# Nanobody substitutions at the surface of a BrnT family toxin

A methionine on a β-strand, surrounded by other hydrophobic residues, marks the binding site on this bacterial BrnT family toxin. The binder is a 115-residue nanobody.

Target sequence: MFEWDENKASLNLKKHGISFEKTQSCFSDPGIVMGHDLSHSGNEDRYIGIAKSEAGRILTFIFTIRRARNGKETFRIISSRQASSKERKAYPR

Starting nanobody: QVQLQESGGGLVQAGGSLRLSCAASGSISRINPGTWYRQAPGKQREWVATMDIFGGTSYASSVEGRFTLSRDNAKNTVYLQMNSLKPEDTAVYYCNLMHRIRSYWGQGTQVTVSS

Modelled complex:
Amino acid sequence: MFEWDENKASLNLKKHGISFEKTQSCFSDPGIVMGHDLSHSGNEDRYIGIAKSEAGRILTFIFTIRRARNGKETFRIISSRQASSKERKAYPR
Amino acid sequence: QVQLQESGGGLVQAGGSLRLSCAASGSISRINPGTWYRQAPGKQREWVATMDIFGGTSYASSVEGRFTLSRDNAKNTVYLQMNSLKPEDTAVYYCNLMHRIRSYWGQGTQVTVSS
């Protein structure tokens, strides 16, 4: 399950040319790599991911995970952009 | 399913060293780098160190300069090298690794540093 703030999605599309709908497709990439965001690791539930979108671009994106009592997880997309050349090195070949 | 096995804990004298391992097994072809936590009896769980997906590392101020993260992708294993150990490092150490969209935890390994 996915969610986001529509205002942030519009700003992200305007700034980076990347929709959060496209970013959502990254979560279906079997090559997805994700981990805690280093700036607030430990007790932070903020995550960074790198994956191919459905359109074939490698994206770097920030998200959070919310858990319901029934164990269902919701991924909240915060930001997304095309991965830099340095960041693409983290994506498996 | 992914399963994590922590190892390398034990009893060591102050000033000594230990290397903790967190090995992933199961349906896994690649493991993301992860995070180490520790918990001493009667205390809250404490973040220790994290390796991000780009290989960058960050450490709690209490361990920086003494602890080092590394990984071996071929073995799906993350290591925590602990040098210059102090009695206050005594705790159960837990690894937390991400694979795809799920987070996995190990059972914990005890580290005891005697003075």

All structures and outcomes are computed predictions of the interface, not measurements. Numbering is sequential along each chain rather than by an antibody scheme. Each candidate carries substitutions in the binder and is compared with the template, the best design so far.

## Candidate 1

Proline 33 to glutamine (CDR1) and histidine 99 to isoleucine (CDR3) replace residues with no steady target contact. The variant is predicted to bind better and becomes the template. The pose shifts, and Gln33 rests on target Gly35 and hydrogen-bonds to the His36 backbone. Ile99 forms no stable contact, so glutamine is the likelier contributor.

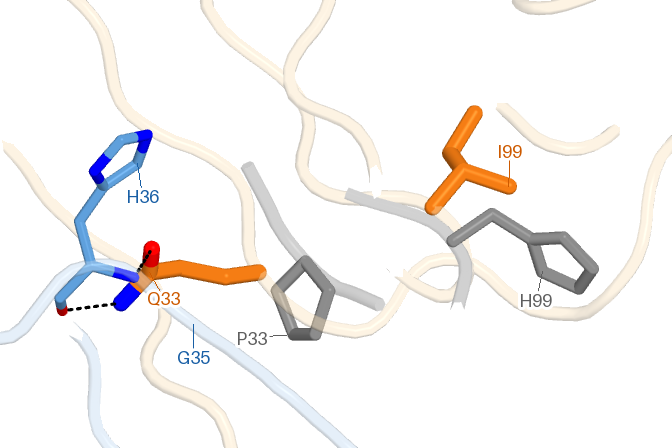
Proline 33 to glutamine and histidine 99 to isoleucine, with target Gly35 and His36 (old side chains gray, new orange, target blue). Each close-up shows one of several predicted models, with close polar atoms joined by dashes; the text goes by what most predictions agree on, which may be fewer bonds.

## Candidate 2

Phenylalanine 54 to tyrosine (CDR2) alters a ring lying against target Ile48, Glu87 and Ala90, while isoleucine 101 to glycine (CDR3) removes a side chain touching target Met34. The modelled binding is weaker. Tyr54 trades target Ile48 and Ala90 for Ile50, and Gly101 only grazes Ile32 and Met34. Lost hydrophobic contact at either position could be responsible.

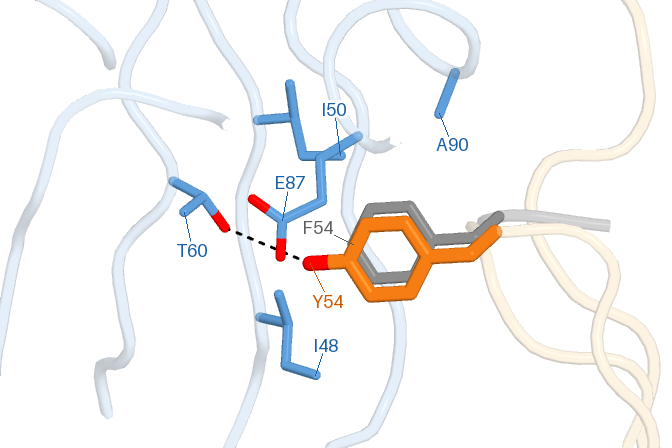
Phenylalanine 54 to tyrosine, with target Ile48, Ile50, Glu87 and Ala90.

## Candidate 3

Isoleucine 53 to leucine (CDR2) changes a contact with target Val33 and Ile48, and isoleucine 101 to arginine changes one with Met34. The pair is predicted to be neutral, and the template stays. Leu53 lies against target Ile48 and Ile50. Arg101 meets target Ile32 and Met34 and hydrogen-bonds to the Phe27 backbone, its long aliphatic stem perhaps standing in for isoleucine.

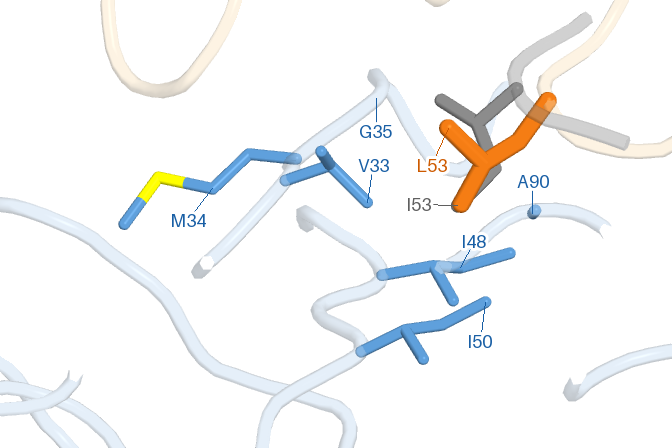
Isoleucine 53 to leucine, with target Val33, Ile48 and Ile50.

## Candidate 4

Arginine 30 to phenylalanine (CDR1) and serine 103 to histidine (CDR3) replace residues hydrogen-bonded to the target's Ala90 backbone and to His36, respectively. With both installed, the binder is expected to be far inferior. No reliable pose emerges, leaving the cause unresolved.

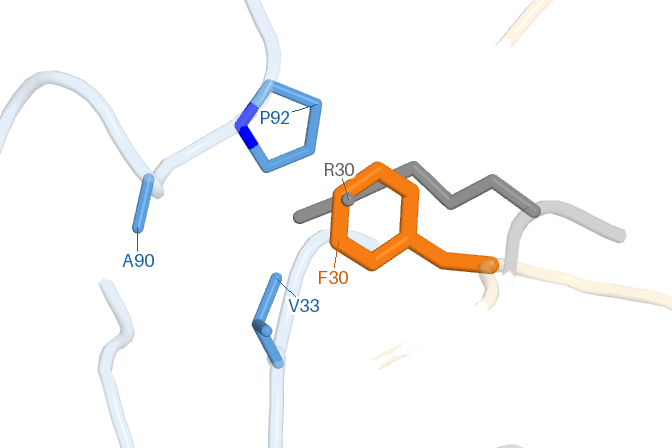
Arginine 30 to phenylalanine, with target Val33, Ala90 and Pro92.

## Candidate 5

Phenylalanine 54 to leucine removes the ring against target Ile48, Glu87 and Ala90, and serine 103 to arginine replaces a partner of target His36. The computed effect is a reduction in binding. Leu54 keeps only Glu87, and Arg103 merely brushes target His36 and Tyr47. Leucine may be too small and arginine too long.

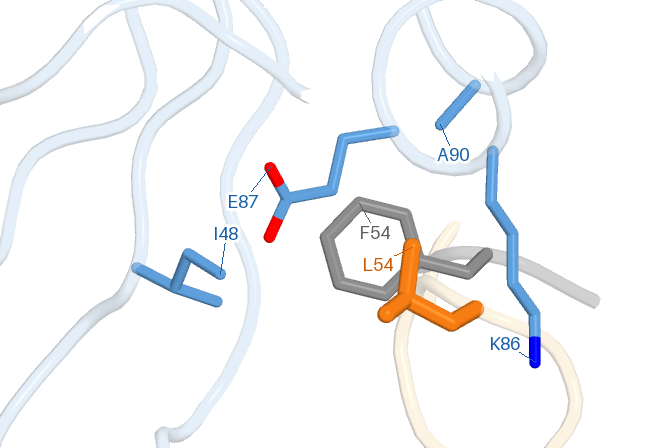
Phenylalanine 54 to leucine, with target Ile48, Glu87 and Ala90.

## Candidate 6

Isoleucine 53 to lysine and phenylalanine 54 to lysine alter both CDR2 residues touching target Ile48. The candidate falls far below the template in predicted binding and has no dependable pose. Burying two charges against a largely hydrophobic surface is probably costly.

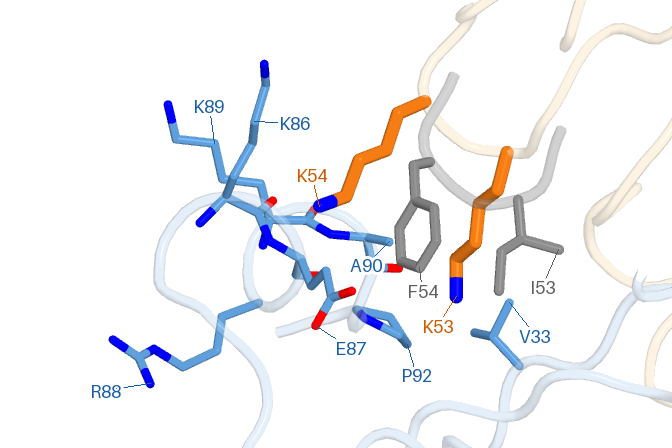
Isoleucine 53 to lysine and phenylalanine 54 to lysine, laid onto the template's pose near target Val33, Glu87 and Ala90.

## Candidate 7

Threonine 50 to serine (CDR2) trims a residue touching target Leu38, and serine 103 to asparagine enlarges a partner of target His36. The variant is predicted to be a much worse binder. Ser50 hardly reaches Leu38 and binder Met98 leaves target Met34, but Asn103 keeps the hydrogen bond and new contacts form elsewhere. These changes do not explain so large a drop.

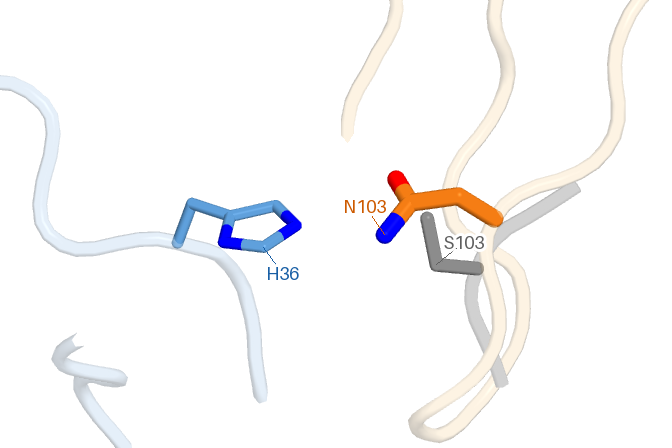
Serine 103 to asparagine, with target His36.

## Candidate 8

Isoleucine 53 to leucine, beside target Val33 and Ile48, accompanies methionine 98 to valine (CDR3), where methionine spans target Met34, Gly35, His36 and Tyr47. The modelled complex is weaker. Leu53 touches target Val33 and Met34, while Val98 retains only Met34. Because Leu53 is tolerated in candidate 3, valine's short reach is the likelier cause.

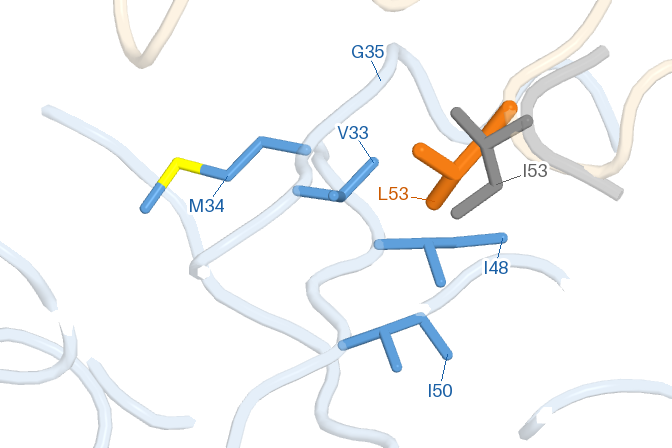
Isoleucine 53 to leucine, with target Val33, Met34 and Ile48.

## Candidate 9

Arginine 30 to leucine replaces a hydrogen-bond donor to the target's Ala90 backbone, and isoleucine 53 to threonine places a hydroxyl near target Val33 and Ile48. The pair is predicted to be strongly unfavorable, and no trustworthy pose results. Threonine may suit this hydrophobic patch poorly, although either substitution could be responsible.

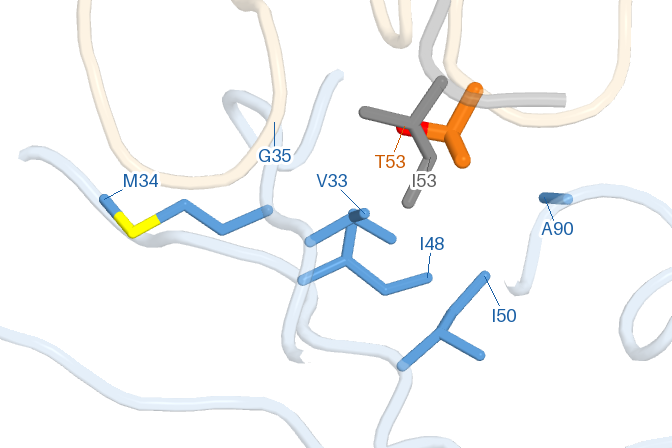
Isoleucine 53 to threonine, with target Val33, Ile48 and Ile50.

## Candidate 10

Threonine 35 to lysine (CDR1) changes a residue grazing target Leu38, and phenylalanine 54 to tyrosine revisits the ring against Ile48, Glu87 and Ala90. The resulting binder is expected to be far inferior, with no well-defined pose. Candidate 2 retains a pose with Tyr54, which casts suspicion on the long, charged lysine.

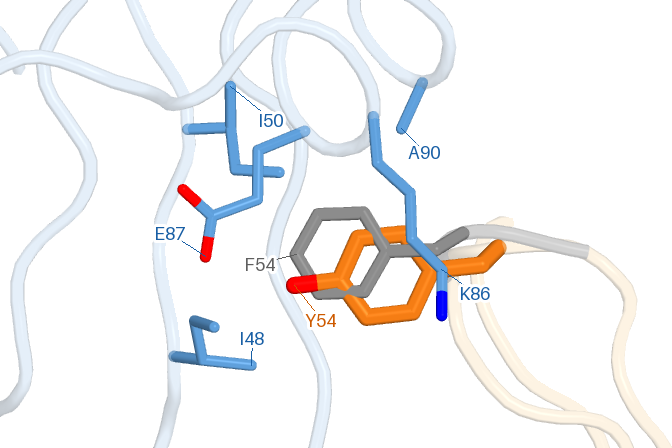
Phenylalanine 54 to tyrosine, with target Ile48, Glu87 and Ala90.

## Candidate 11

Glutamine 33 to leucine replaces the side chain that meets target Gly35 and the His36 backbone. Asparagine 96 to proline (CDR3) changes a residue only just reaching target His36. The computed effect is a large reduction in binding, without a reliable pose. Leucine's side chain cannot hydrogen-bond, and proline may distort the base of CDR3.

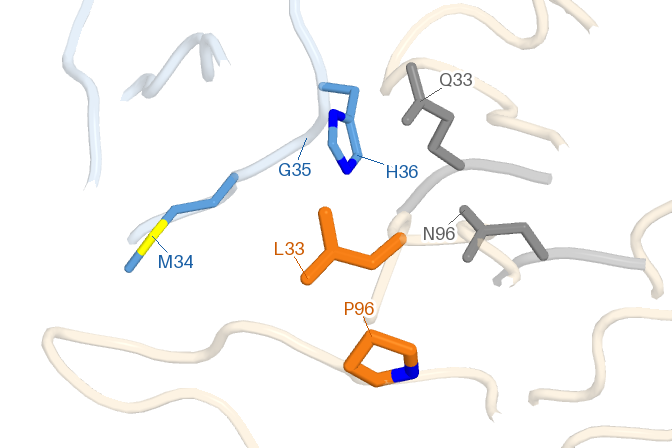
Glutamine 33 to leucine and asparagine 96 to proline, with target Met34, Gly35 and His36.

## Candidate 12

Asparagine 32 to glycine (CDR1) removes a side chain that touches target Val33 and hydrogen-bonds to the Met34 backbone. Isoleucine 101 to phenylalanine enlarges a residue resting on Met34. The candidate far outperforms the template in predicted binding and replaces it.

Phe101 nestles among target Phe27, Ile32, Met34, Phe63, Ile65 and Phe75, and its backbone hydrogen-bonds to Arg67. Gly32 makes little contact, but binder Ser29, Gln33 and Arg100 gain hydrogen bonds to the backbones of target Pro30, Met34 and Phe27, respectively. Filling the hydrophobic pocket plausibly helps, and glycine may let CDR1 settle closer; their contributions cannot be separated.

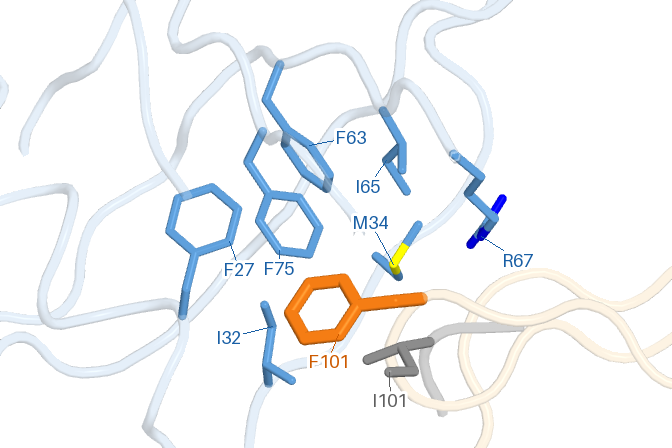
Isoleucine 101 to phenylalanine, with target Phe27, Ile32, Met34, Phe63, Ile65, Arg67 and Phe75.

## Candidate 13

Arginine 30 to glycine removes a side chain contacting target Val33, Pro92 and the Ala90 backbone, and phenylalanine 101 to valine shrinks the pocket residue. The variant is predicted to bind about as well as the template, which stays. Gly30 only brushes Pro92, while Val101 keeps target Phe27, Ile32, Met34, Phe75 and the Arg67 hydrogen bond. Neither the arginine nor the ring appears essential here.

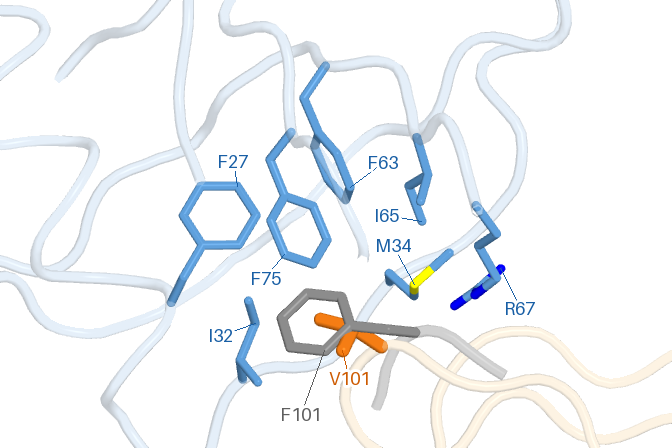
Phenylalanine 101 to valine, with target Phe27, Ile32, Met34 and Phe75.

## Candidate 14

Isoleucine 31 to arginine (CDR1) changes a residue grazing target Val33. Arginine 100 to tyrosine (CDR3) replaces one that touches target Ile32 and hydrogen-bonds to the Phe27 backbone. The modelled binding is much weaker. Arg31 makes only glancing contacts, and Tyr100 meets target Ile32 and Met34 but loses the hydrogen bond. Binder Ser29 and Arg30 also lose theirs to the target backbone, suggesting that CDR1 is disturbed.

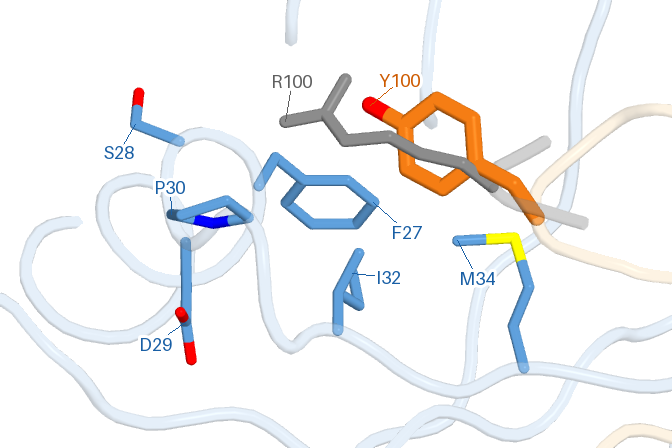
Arginine 100 to tyrosine, with target Phe27, Ile32 and Met34.

## Candidate 15

Glutamine 33 to glutamate alters the residue lying along target Met34, Gly35 and His36, and arginine 102 to threonine (CDR3) changes one just reaching target Arg67. The pair is predicted to be neutral, and the template stays. Glu33, similar in shape to glutamine, preserves its contacts and adds a hydrogen bond to His36. Thr102 has no steady contact, so this position seems to contribute little.

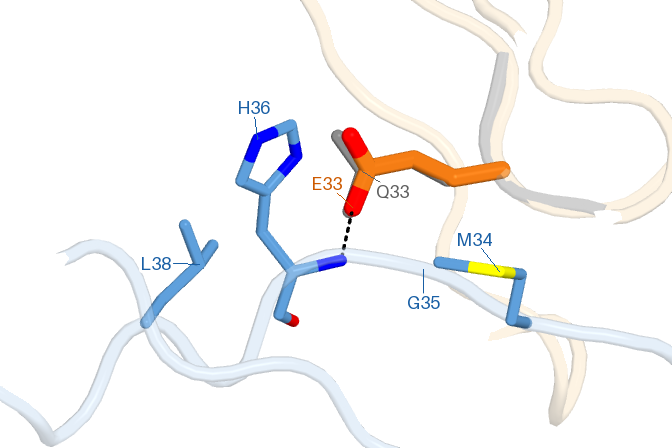
Glutamine 33 to glutamate, with target Met34, Gly35 and His36.

## Candidate 16

Phenylalanine 54 to valine removes the ring against target Ile48, Glu87 and Ala90, and phenylalanine 101 to tryptophan enlarges the one in the pocket. The binder is expected to be inferior. Val54 touches only target Lys86 and Glu87, while Trp101 loses Met34, Phe63 and Ile65. Valine is probably too small for its site, and tryptophan may be too bulky for the pocket.

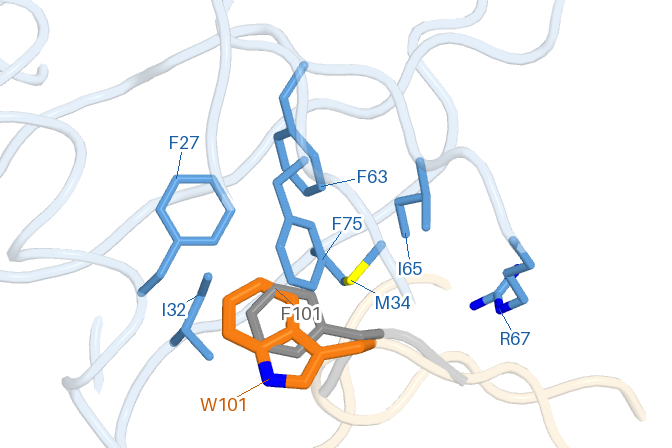
Phenylalanine 101 to tryptophan, with target Phe27, Ile32, Met34, Phe63, Ile65 and Phe75.

## What the predictions favor

Candidate 12 is the best design overall, carrying Gly32, Gln33, Ile99 and Phe101. It has a confidently modelled interface and is predicted to bind far better than the starting nanobody.

Final sequence: QVQLQESGGGLVQAGGSLRLSCAASGSISRIGQGTWYRQAPGKQREWVATMDIFGGTSYASSVEGRFTLSRDNAKNTVYLQMNSLKPEDTAVYYCNLMIRFRSYWGQGTQVTVSS

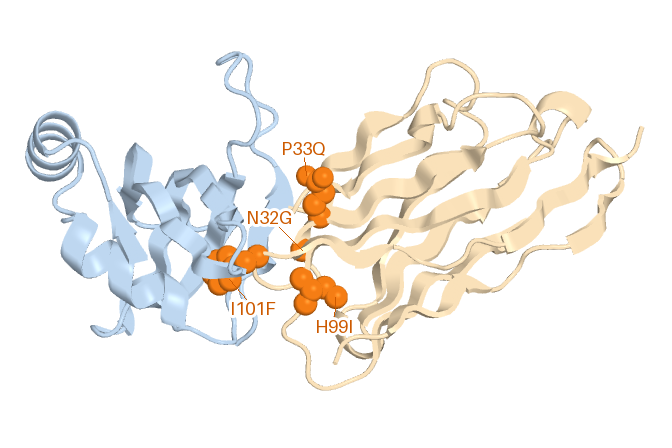
The final complex, with the target pale blue, the binder pale orange and side chains differing from the start as orange spheres.

The predictions favor hydrophobic contact on both sides of the target strand bearing Met34. At binder position 101, phenylalanine fills the pocket most fully, and valine is tolerated. Ile53 and Phe54 cover the patch around target Ile48, with leucine acceptable at 53 in one pairing. The long side chain of binder Met98 reaches target Tyr47.

Hydrogen bonds to the target backbone complete the interface. The models favor glutamine or glutamate at binder position 33, alongside Gly32, and arginine at 100. Binder Arg30 adds another such bond but appears dispensable.

Because all substitutions come in pairs, the cautions are inferences. The predictions argue against replacing binder Phe54 or Ser103, shortening Met98, and placing polar residues at 53, large hydrophobic residues at 30, or glycine or tryptophan at 101.